Scientist: How does a small helical binder grip a surface that mixes aromatic and aliphatic side chains with acidic ones? Covering the greasy patches is favorable, but burying a carboxylate without a partner is costly.

Colleague: That is the problem at this site on the KTSC domain-containing protein from Flavobacteriales. Every structure here is a model, and each verdict on binding is a prediction drawn from a computed interface score.

Scientist: The target sequence is: MNKEKFISKIQSGQACHYIYDENEQNENTGIVKVWLYNDEIILTWEECPKGLQYDESSYSKDEVHNFSSFEELDNFFNDNSIFYINFKS

The starting minibinder, our first baseline, is: MSVEEAFELAVKKLIKLGKEKDEKGVERVLNEFFERVKNMSSKSAFFMNLTYEVKKNLSREDRQMVFKLLRKAAKKYKIKSLFAFLDN

Computed backbone of the complex, before any changes:
Amino acid sequence: MNKEKFISKIQSGQACHYIYDENEQNENTGIVKVWLYNDEIILTWEECPKGLQYDESSYSKDEVHNFSSFEELDNFFNDNSIFYINFKS
Amino acid sequence: MSVEEAFELAVKKLIKLGKEKDEKGVERVLNEFFERVKNMSSKSAFFMNLTYEVKKNLSREDRQMVFKLLRKAAKKYKIKSLFAFLDN
């Protein structure tokens, strides 16, 4: 979705997510989730080998971030090459 | 008790029971809470907030069993799991 729609969805209390599979050379899958909780923007980022999503010991990424503003979230997206167009609600 | 108070209590119980490795206790708490909120539009938000609180307060080792039972509760209460790490 575009950035304005993404922000609107989060502010309305909906979650947004981006699920990806790496290319054929990487056999990992991942998810970035974003939502509001207790007036903070919560972001979780999990990544594991395909088929091992339920085995947290396999995770190559297992990050939790919180932000006070959409500007901070935007900076995180830019720093990590995460794009609003890839998100669904 | 309000639903917000019930949520806060469920979080506290899940953290304690997760550290104790009490699988039956975790399942009971999840069923009691999600049965209460099963018809609310906020059901999915409670699920996500609960996963966040568990991740924040339990080590990966201690929460592994809790997340297994959260996945089971998501299926039972038809919480749409749009995220890669939960089955539909």

What happens with Tyr52→Glu/Leu82→Phe? Binder Tyr52, in helix 3, lies against target Trp35, Tyr37, Ile42 and Val64, while the loop residue Leu82 meets target His17.

Colleague: Predicted binding is weaker. The binder shifts, leaving Glu52 against target Trp35 and Thr44, and Phe82 against target Ile31 and Gln53. The glutamate probably hurts by abandoning much of the hydrophobic patch and bringing its charge near target Glu46.

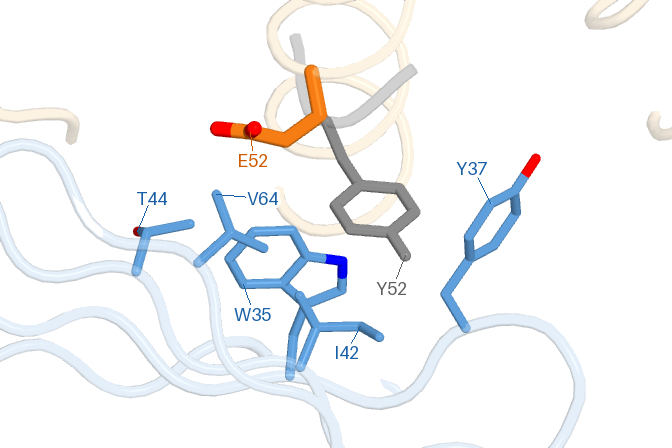
Tyr52→Glu beside target Trp35, Tyr37, Ile42, Thr44 and Val64, with the old side chain gray, the new one orange and target residues blue. Only one of the repeated predictions is pictured each time, with dashes for its possible hydrogen bonds; a bond that most other predictions lack is treated as absent in the text.

Scientist: And Phe7→Tyr/Lys55→Arg/Arg63→Leu? Phe7, in helix 1, grazes target Tyr37. Lys55, in helix 3, forms salt bridges with target Glu46 and Asp62, as Arg63, in helix 4, does with target Glu56 and Asp62.

Colleague: This mutant is far inferior by the score and has no reliable docked arrangement. Leucine cannot pair with acids, which makes Arg63→Leu the natural suspect, although it is not isolated.

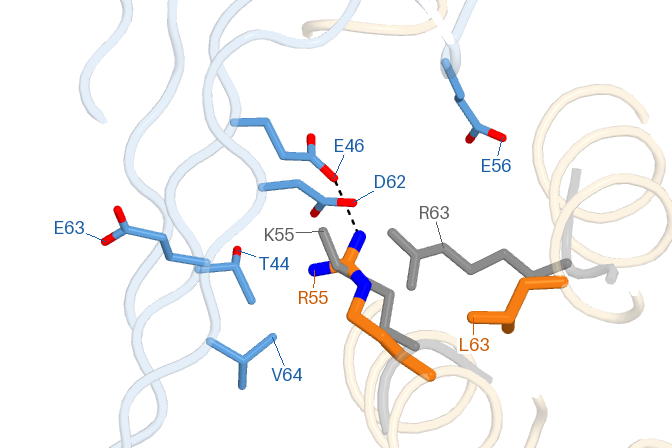
Lys55→Arg and Arg63→Leu near target Glu46, Glu56, Asp62 and Val64.

Scientist: Consider Asn49→Asp/Arg60→Met/Leu82→Asp. Asn49, in helix 3, hydrogen-bonds to target Trp35 and touches target Tyr37. Arg60, in helix 4, pairs with target Asp62 and bonds to the backbone of target Glu56. Leu82 meets target His17.

Colleague: The combination is predicted to be deleterious. Asp49 keeps the asparagine's contacts, but Met60 only brushes the target acids, and Asp82 leaves target His17. Losing a positive charge while adding negative ones plausibly suits this acidic surface poorly.

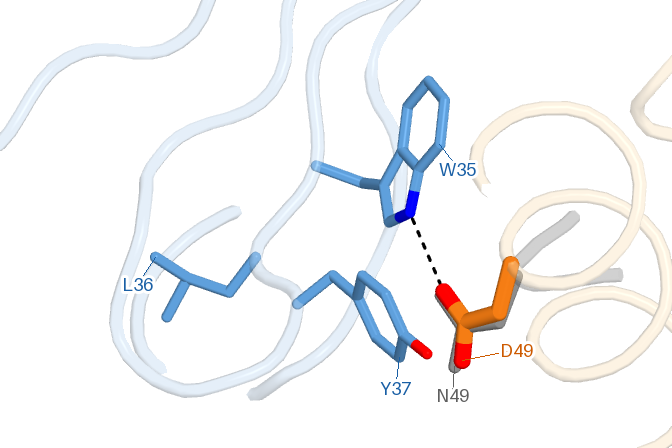
Asn49→Asp with target Trp35, Leu36 and Tyr37.

Scientist: What about Asn49→Lys/Arg63→Glu/Arg71→Ser? That replaces the hydrogen bond to target Trp35, the bridges to target Glu56 and Asp62, and a helix 4 contact with target Tyr54.

Colleague: It is predicted to destabilize the complex greatly, and the binder cannot be placed with confidence. Glu63 would face the acids that arginine attracted, so repulsion is a likely contributor.

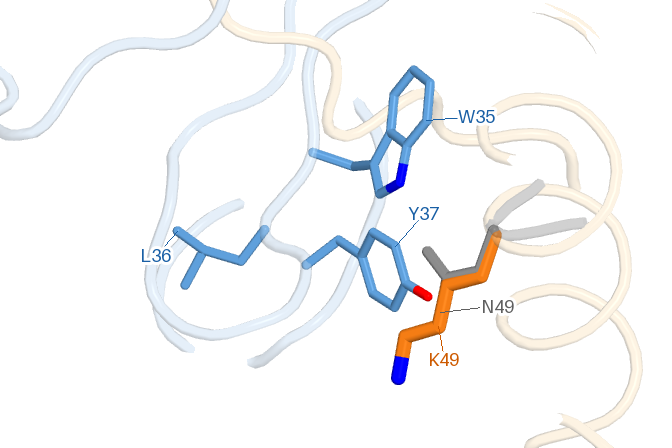
Asn49→Lys laid onto the baseline pose, near target Trp35, Leu36 and Tyr37.

Scientist: Take Glu53→Tyr/Arg60→Asp/Phe83→Tyr. Glu53, in helix 3, hydrogen-bonds to target Tyr37, Arg60 pairs with target Asp62, and the loop's Phe83 rests against target Lys33.

Colleague: Predicted binding is much weaker, with no trustworthy geometry to inspect. Reversing the charge beside target Glu56 and Asp62 could account for it, though the new tyrosines may share the blame.

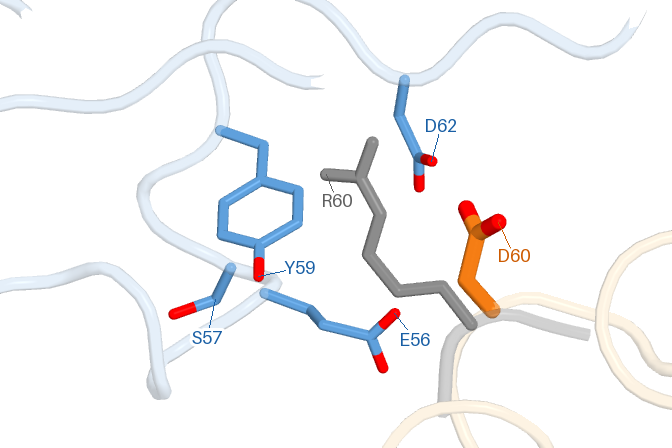
Arg60→Asp laid onto the baseline pose, with target Glu56, Ser57, Tyr59 and Asp62.

Scientist: How does Leu82→Ile/Ala84→Met fare? Both sit in the loop, Leu82 against target His17 and Ala84 just within reach of target Ile19, Ile31 and Gln53.

Colleague: It is predicted to be neutral, so the baseline stays. Ile82 trades the histidine contact for a backbone hydrogen bond to target Lys33, while Met84 only skims target Ile31 and Lys33. The extra bulk apparently finds little to fill.

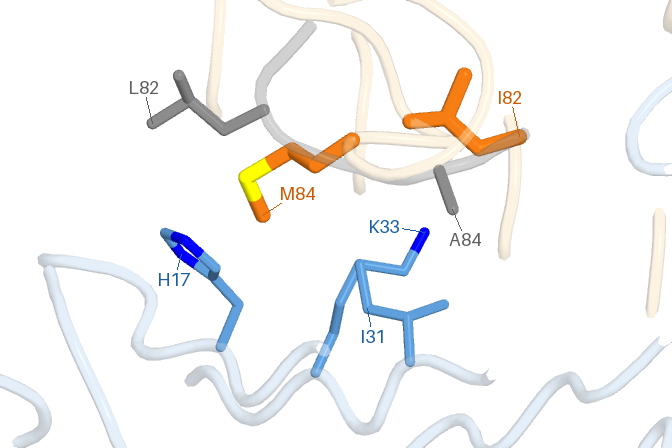
Ala84→Met and Leu82→Ile near target His17, Ile31 and Lys33, with the old binder laid onto the new pose.

Scientist: Now Arg60→Ile/Arg71→Ser/Phe83→Met, where the old side chains engage target Glu56 and Asp62, Tyr54, and Lys33, respectively.

Colleague: That mutant is inferior by the score. Ile60 loses the salt bridge and hydrogen bond, and Met83 finds no lasting partner, though Ser71 still touches target Tyr54. Binder Phe85 and Leu86 gain contacts around target Gln53, apparently too little to compensate.

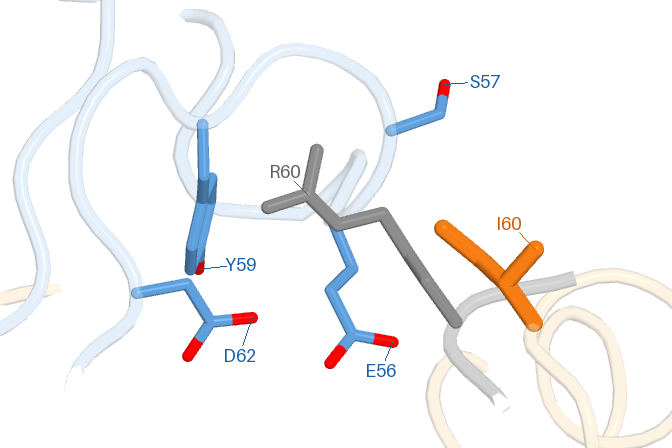
Arg60→Ile beside target Glu56, Ser57, Tyr59 and Asp62.

Scientist: What of Tyr52→Ser/Glu53→Leu? The tyrosine covers the patch from target Trp35 to Val64, and the glutamate bonds to target Tyr37.

Colleague: Predicted binding is far weaker. The binder moves, Ser52 retains only target Trp35, and Leu53 hardly reaches target Tyr37. As with Glu52, removing the ring seems to leave hydrophobic surface uncovered, and here a neighboring hydrogen bond goes too.

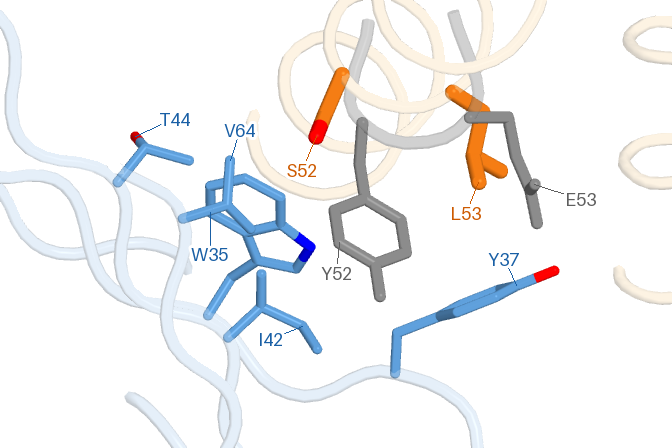
Tyr52→Ser and Glu53→Leu with target Trp35, Tyr37, Ile42, Thr44 and Val64.

Scientist: Then there is Arg60→Lys/Gln64→Glu/Phe85→Gln. Arg60 bridges to target Asp62, and Gln64, in helix 4, grazes target Asp55 and Glu56. The loop's Phe85 nestles among target Gly30, Ile31, Glu46, Cys48, Gln53 and Tyr59.

Colleague: These mutations are predicted to destabilize the complex. In a shifted pose, Lys60 keeps the backbone hydrogen bond but misses the salt bridge. Glu64 approaches the like charge of target Asp55, and Gln85 gives up the phenylalanine's niche. Each could contribute.

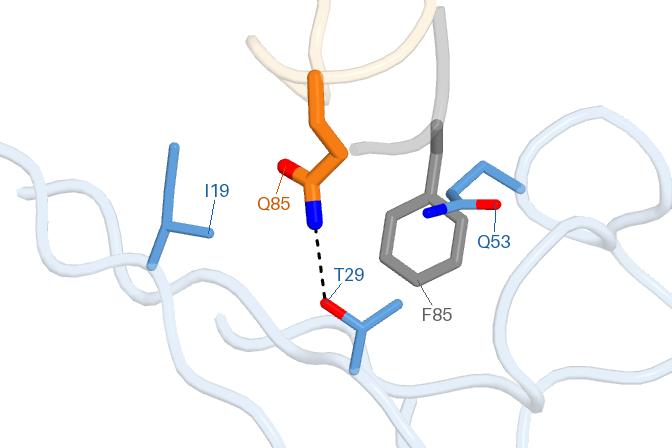
Phe85→Gln near target Ile19, Thr29 and Gln53, with the old binder laid onto the new pose.

Scientist: And Arg60→Ser/Arg63→Leu/Phe83→His? Both arginines engage target Glu56 and Asp62, while Phe83 meets target Lys33.

Colleague: By the score it is far inferior, and no convincing complex emerges. Neither serine nor leucine offers a countercharge to those acids, which probably removes an anchor.

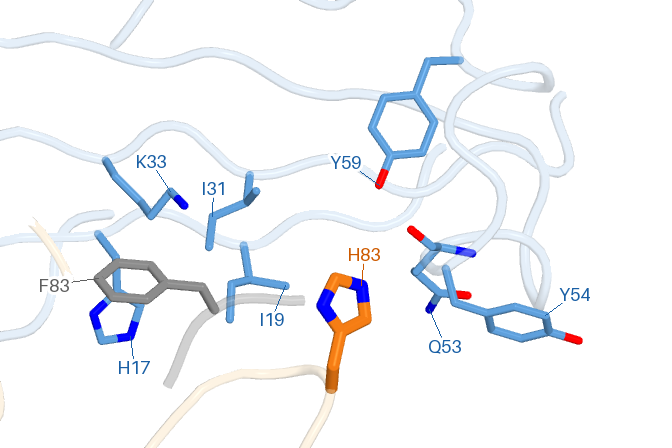
Phe83→His laid onto the baseline pose, with target residues including His17, Ile31 and Lys33.

Scientist: What does Arg60→Asn/Arg71→Gly do? The old residues contact target Glu56 and Asp62, and target Tyr54, respectively.

Colleague: It is predicted to be strongly deleterious. Asn60 scarcely reaches target Glu56, and Gly71 has no stable contact. As the binder shifts, its Arg63 also loses the bridge to target Asp62. Asparagine is short and uncharged, and glycine may additionally loosen helix 4.

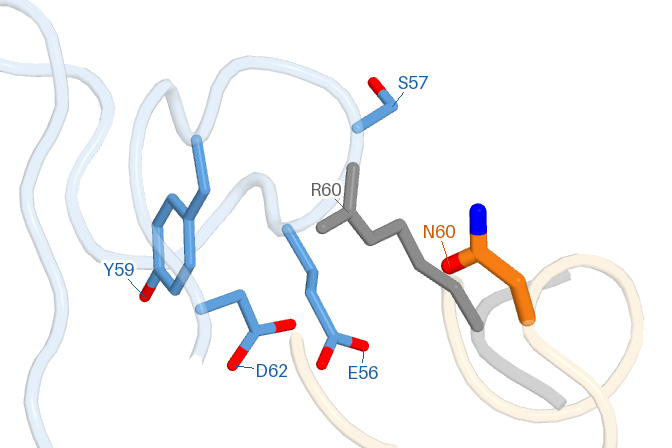
Arg60→Asn beside target Glu56, Ser57, Tyr59 and Asp62.

Scientist: How about Asn49→Pro/Gln64→Met/Phe67→Asn? Asn49 bonds to target Trp35, Gln64 skims target Asp55 and Glu56, and Phe67, in helix 4, leans against target Glu56.

Colleague: The mutant's predicted binding is weaker. Met64 now lies against target Asp55 and Glu56, and Asn67 hydrogen-bonds to the latter. However, Pro49 loses the bond to target Trp35 and may strain helix 3, which could outweigh those gains.

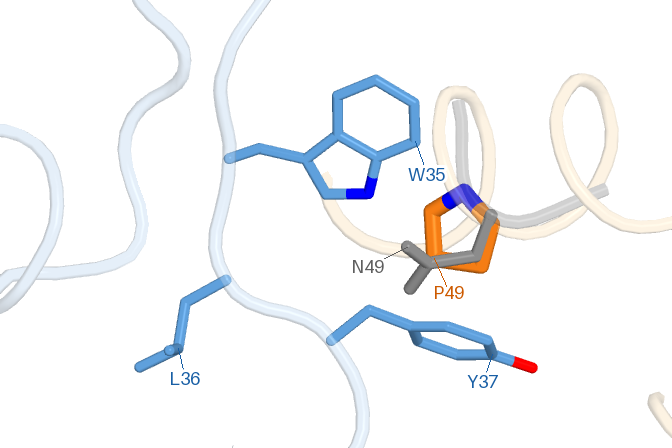
Asn49→Pro with target Trp35, Leu36 and Tyr37.

Scientist: Consider Arg60→Gln/Arg63→Leu/Ala84→Met. The arginines bridge to the target's Glu56 and Asp62 patch, and Ala84 lightly touches target Ile19, Ile31 and Gln53.

Colleague: A large destabilization is predicted, with the binder's position left uncertain. Met84 is tolerated alongside Ile82, so the missing positive charges are the likelier cause.

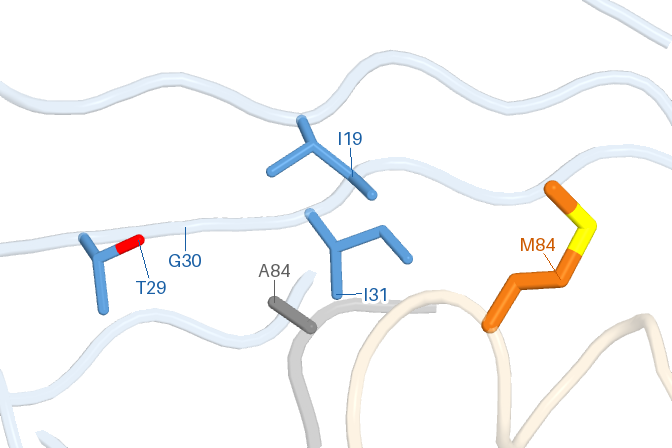
Ala84→Met laid onto the baseline pose, near target Ile19, Thr29, Gly30 and Ile31.

Scientist: What happens with Asn49→Phe/Glu53→Leu/Phe83→Trp? Asn49 and Glu53 hydrogen-bond to target Trp35 and Tyr37, respectively, and Phe83 touches target Lys33.

Colleague: It is far inferior by the score, without a dependable binding mode. Those target rings carry polar groups, and hydrophobic replacements cannot supply the same hydrogen bonds. Crowding by the larger side chains is also possible.

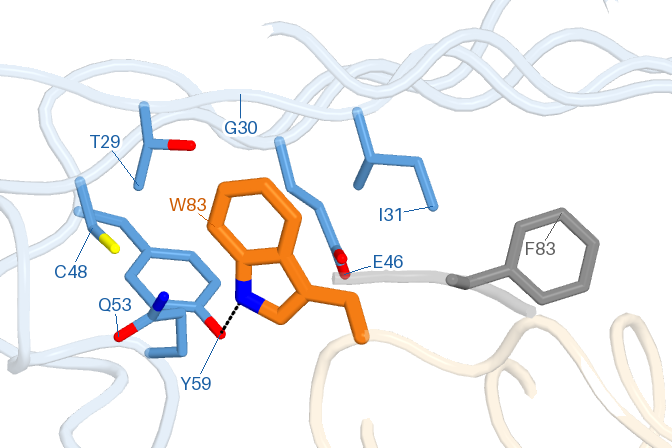
Phe83→Trp with target residues including Ile31, Glu46, Cys48, Gln53 and Tyr59.

Scientist: And Met48→Leu/Ala84→Pro? Met48, in helix 3, contacts target Ala15 and Trp35, while Ala84 grazes target Ile19, Ile31 and Gln53.

Colleague: This pair is predicted to be beneficial and becomes the baseline. Leu48 keeps target Trp35, and Pro84 settles against target Gln53 and Tyr54. Binder Phe7 closes onto target Tyr37, although Phe83 leaves target Lys33 and Phe85 leaves target Tyr59. Proline may stiffen the loop in a useful shape, but neither mutation is seen alone.

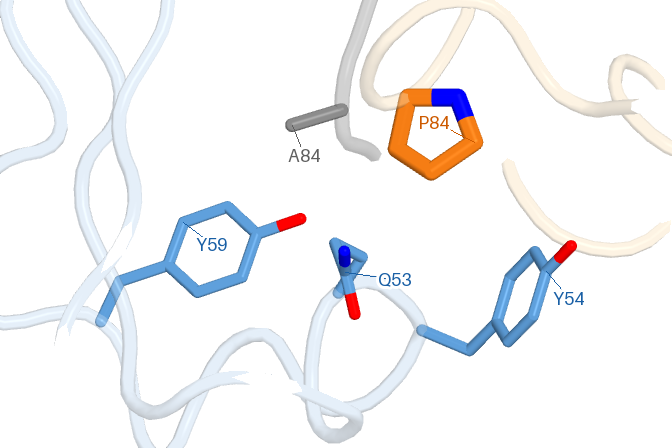
Ala84→Pro near target Gln53, Tyr54 and Tyr59, with the old binder laid onto the new pose.

Scientist: On that baseline, what does Ala45→Ser/Leu82→Met do? Ala45, in helix 3, has no consistent partner, and Leu82 now only brushes target Lys33.

Colleague: Predicted binding is about the same, and neither mutation is kept. Ser45 grazes target Gly13. Met82 touches target His17, Ile31 and Lys33, with a backbone hydrogen bond to the lysine. The added contacts bring no clear benefit, perhaps because holding a flexible methionine still has a cost.

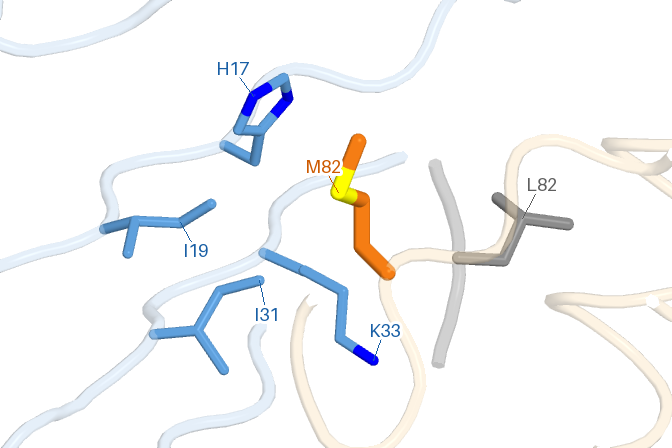
Leu82→Met beside target His17, Ile19, Ile31 and Lys33.

Scientist: What about Phe46→Tyr/Phe67→Tyr/Leu86→Ser? Phe46, in helix 3, makes no steady contact, Phe67 leans on target Glu56, and the loop's Leu86 meets target Ile19.

Colleague: The mutant is superior by the score, so all three are carried forward. Tyr67 stays against target Glu56, neither Tyr46 nor Ser86 holds a partner, and binder Tyr52 gains a hydrogen bond to target Asn66. That bond may help, but the mutated residues' own contacts do not explain the gain.

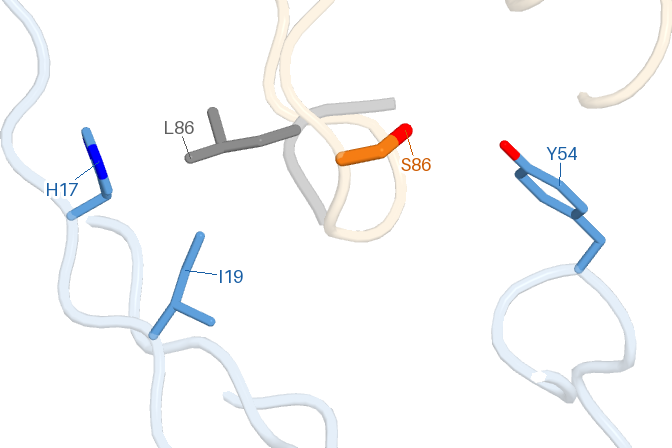
Leu86→Ser with target His17, Ile19 and Tyr54.

Scientist: Which design comes out best overall?

Colleague: That one, carrying Phe46→Tyr/Met48→Leu/Phe67→Tyr/Ala84→Pro/Leu86→Ser. Its interface is modeled with confidence, and its predicted binding is stronger than the starting design's. Its sequence is: MSVEEAFELAVKKLIKLGKEKDEKGVERVLNEFFERVKNMSSKSAYFLNLTYEVKKNLSREDRQMVYKLLRKAAKKYKIKSLFPFSDN

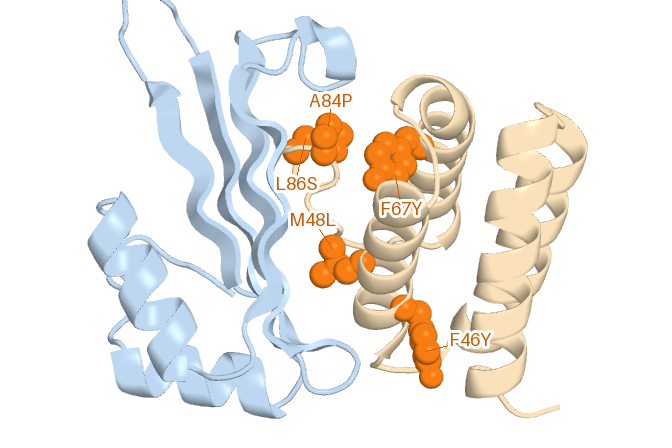
The whole final complex, with the target pale blue, the binder pale orange and side chains that differ from the start as orange spheres.

Scientist: So what does this target want from a binder?

Colleague: The predictions favor positive charge facing its acids: binder Lys55 at target Glu46 and Asp62, and binder Arg60 and Arg63 at target Glu56 and Asp62. They favor an aromatic ring at binder position 52, over target Trp35, Tyr37, Ile42 and Val64, flanked by hydrogen-bonding Asn49 and Glu53. In the loop, they favor Phe85 tucked among target Gly30, Ile31 and Cys48, with Pro84 beside target Tyr54. Binder position 82 accepts leucine, isoleucine or methionine.

Since the mutations come in groups, these individual roles are inferences. Still, the predictions argue against removing the arginines at 60 and 63, placing acids near the target's carboxylates, swapping the rings at 52 and 85 for smaller polar side chains, or giving up the hydrogen bonds to target Trp35 and Tyr37.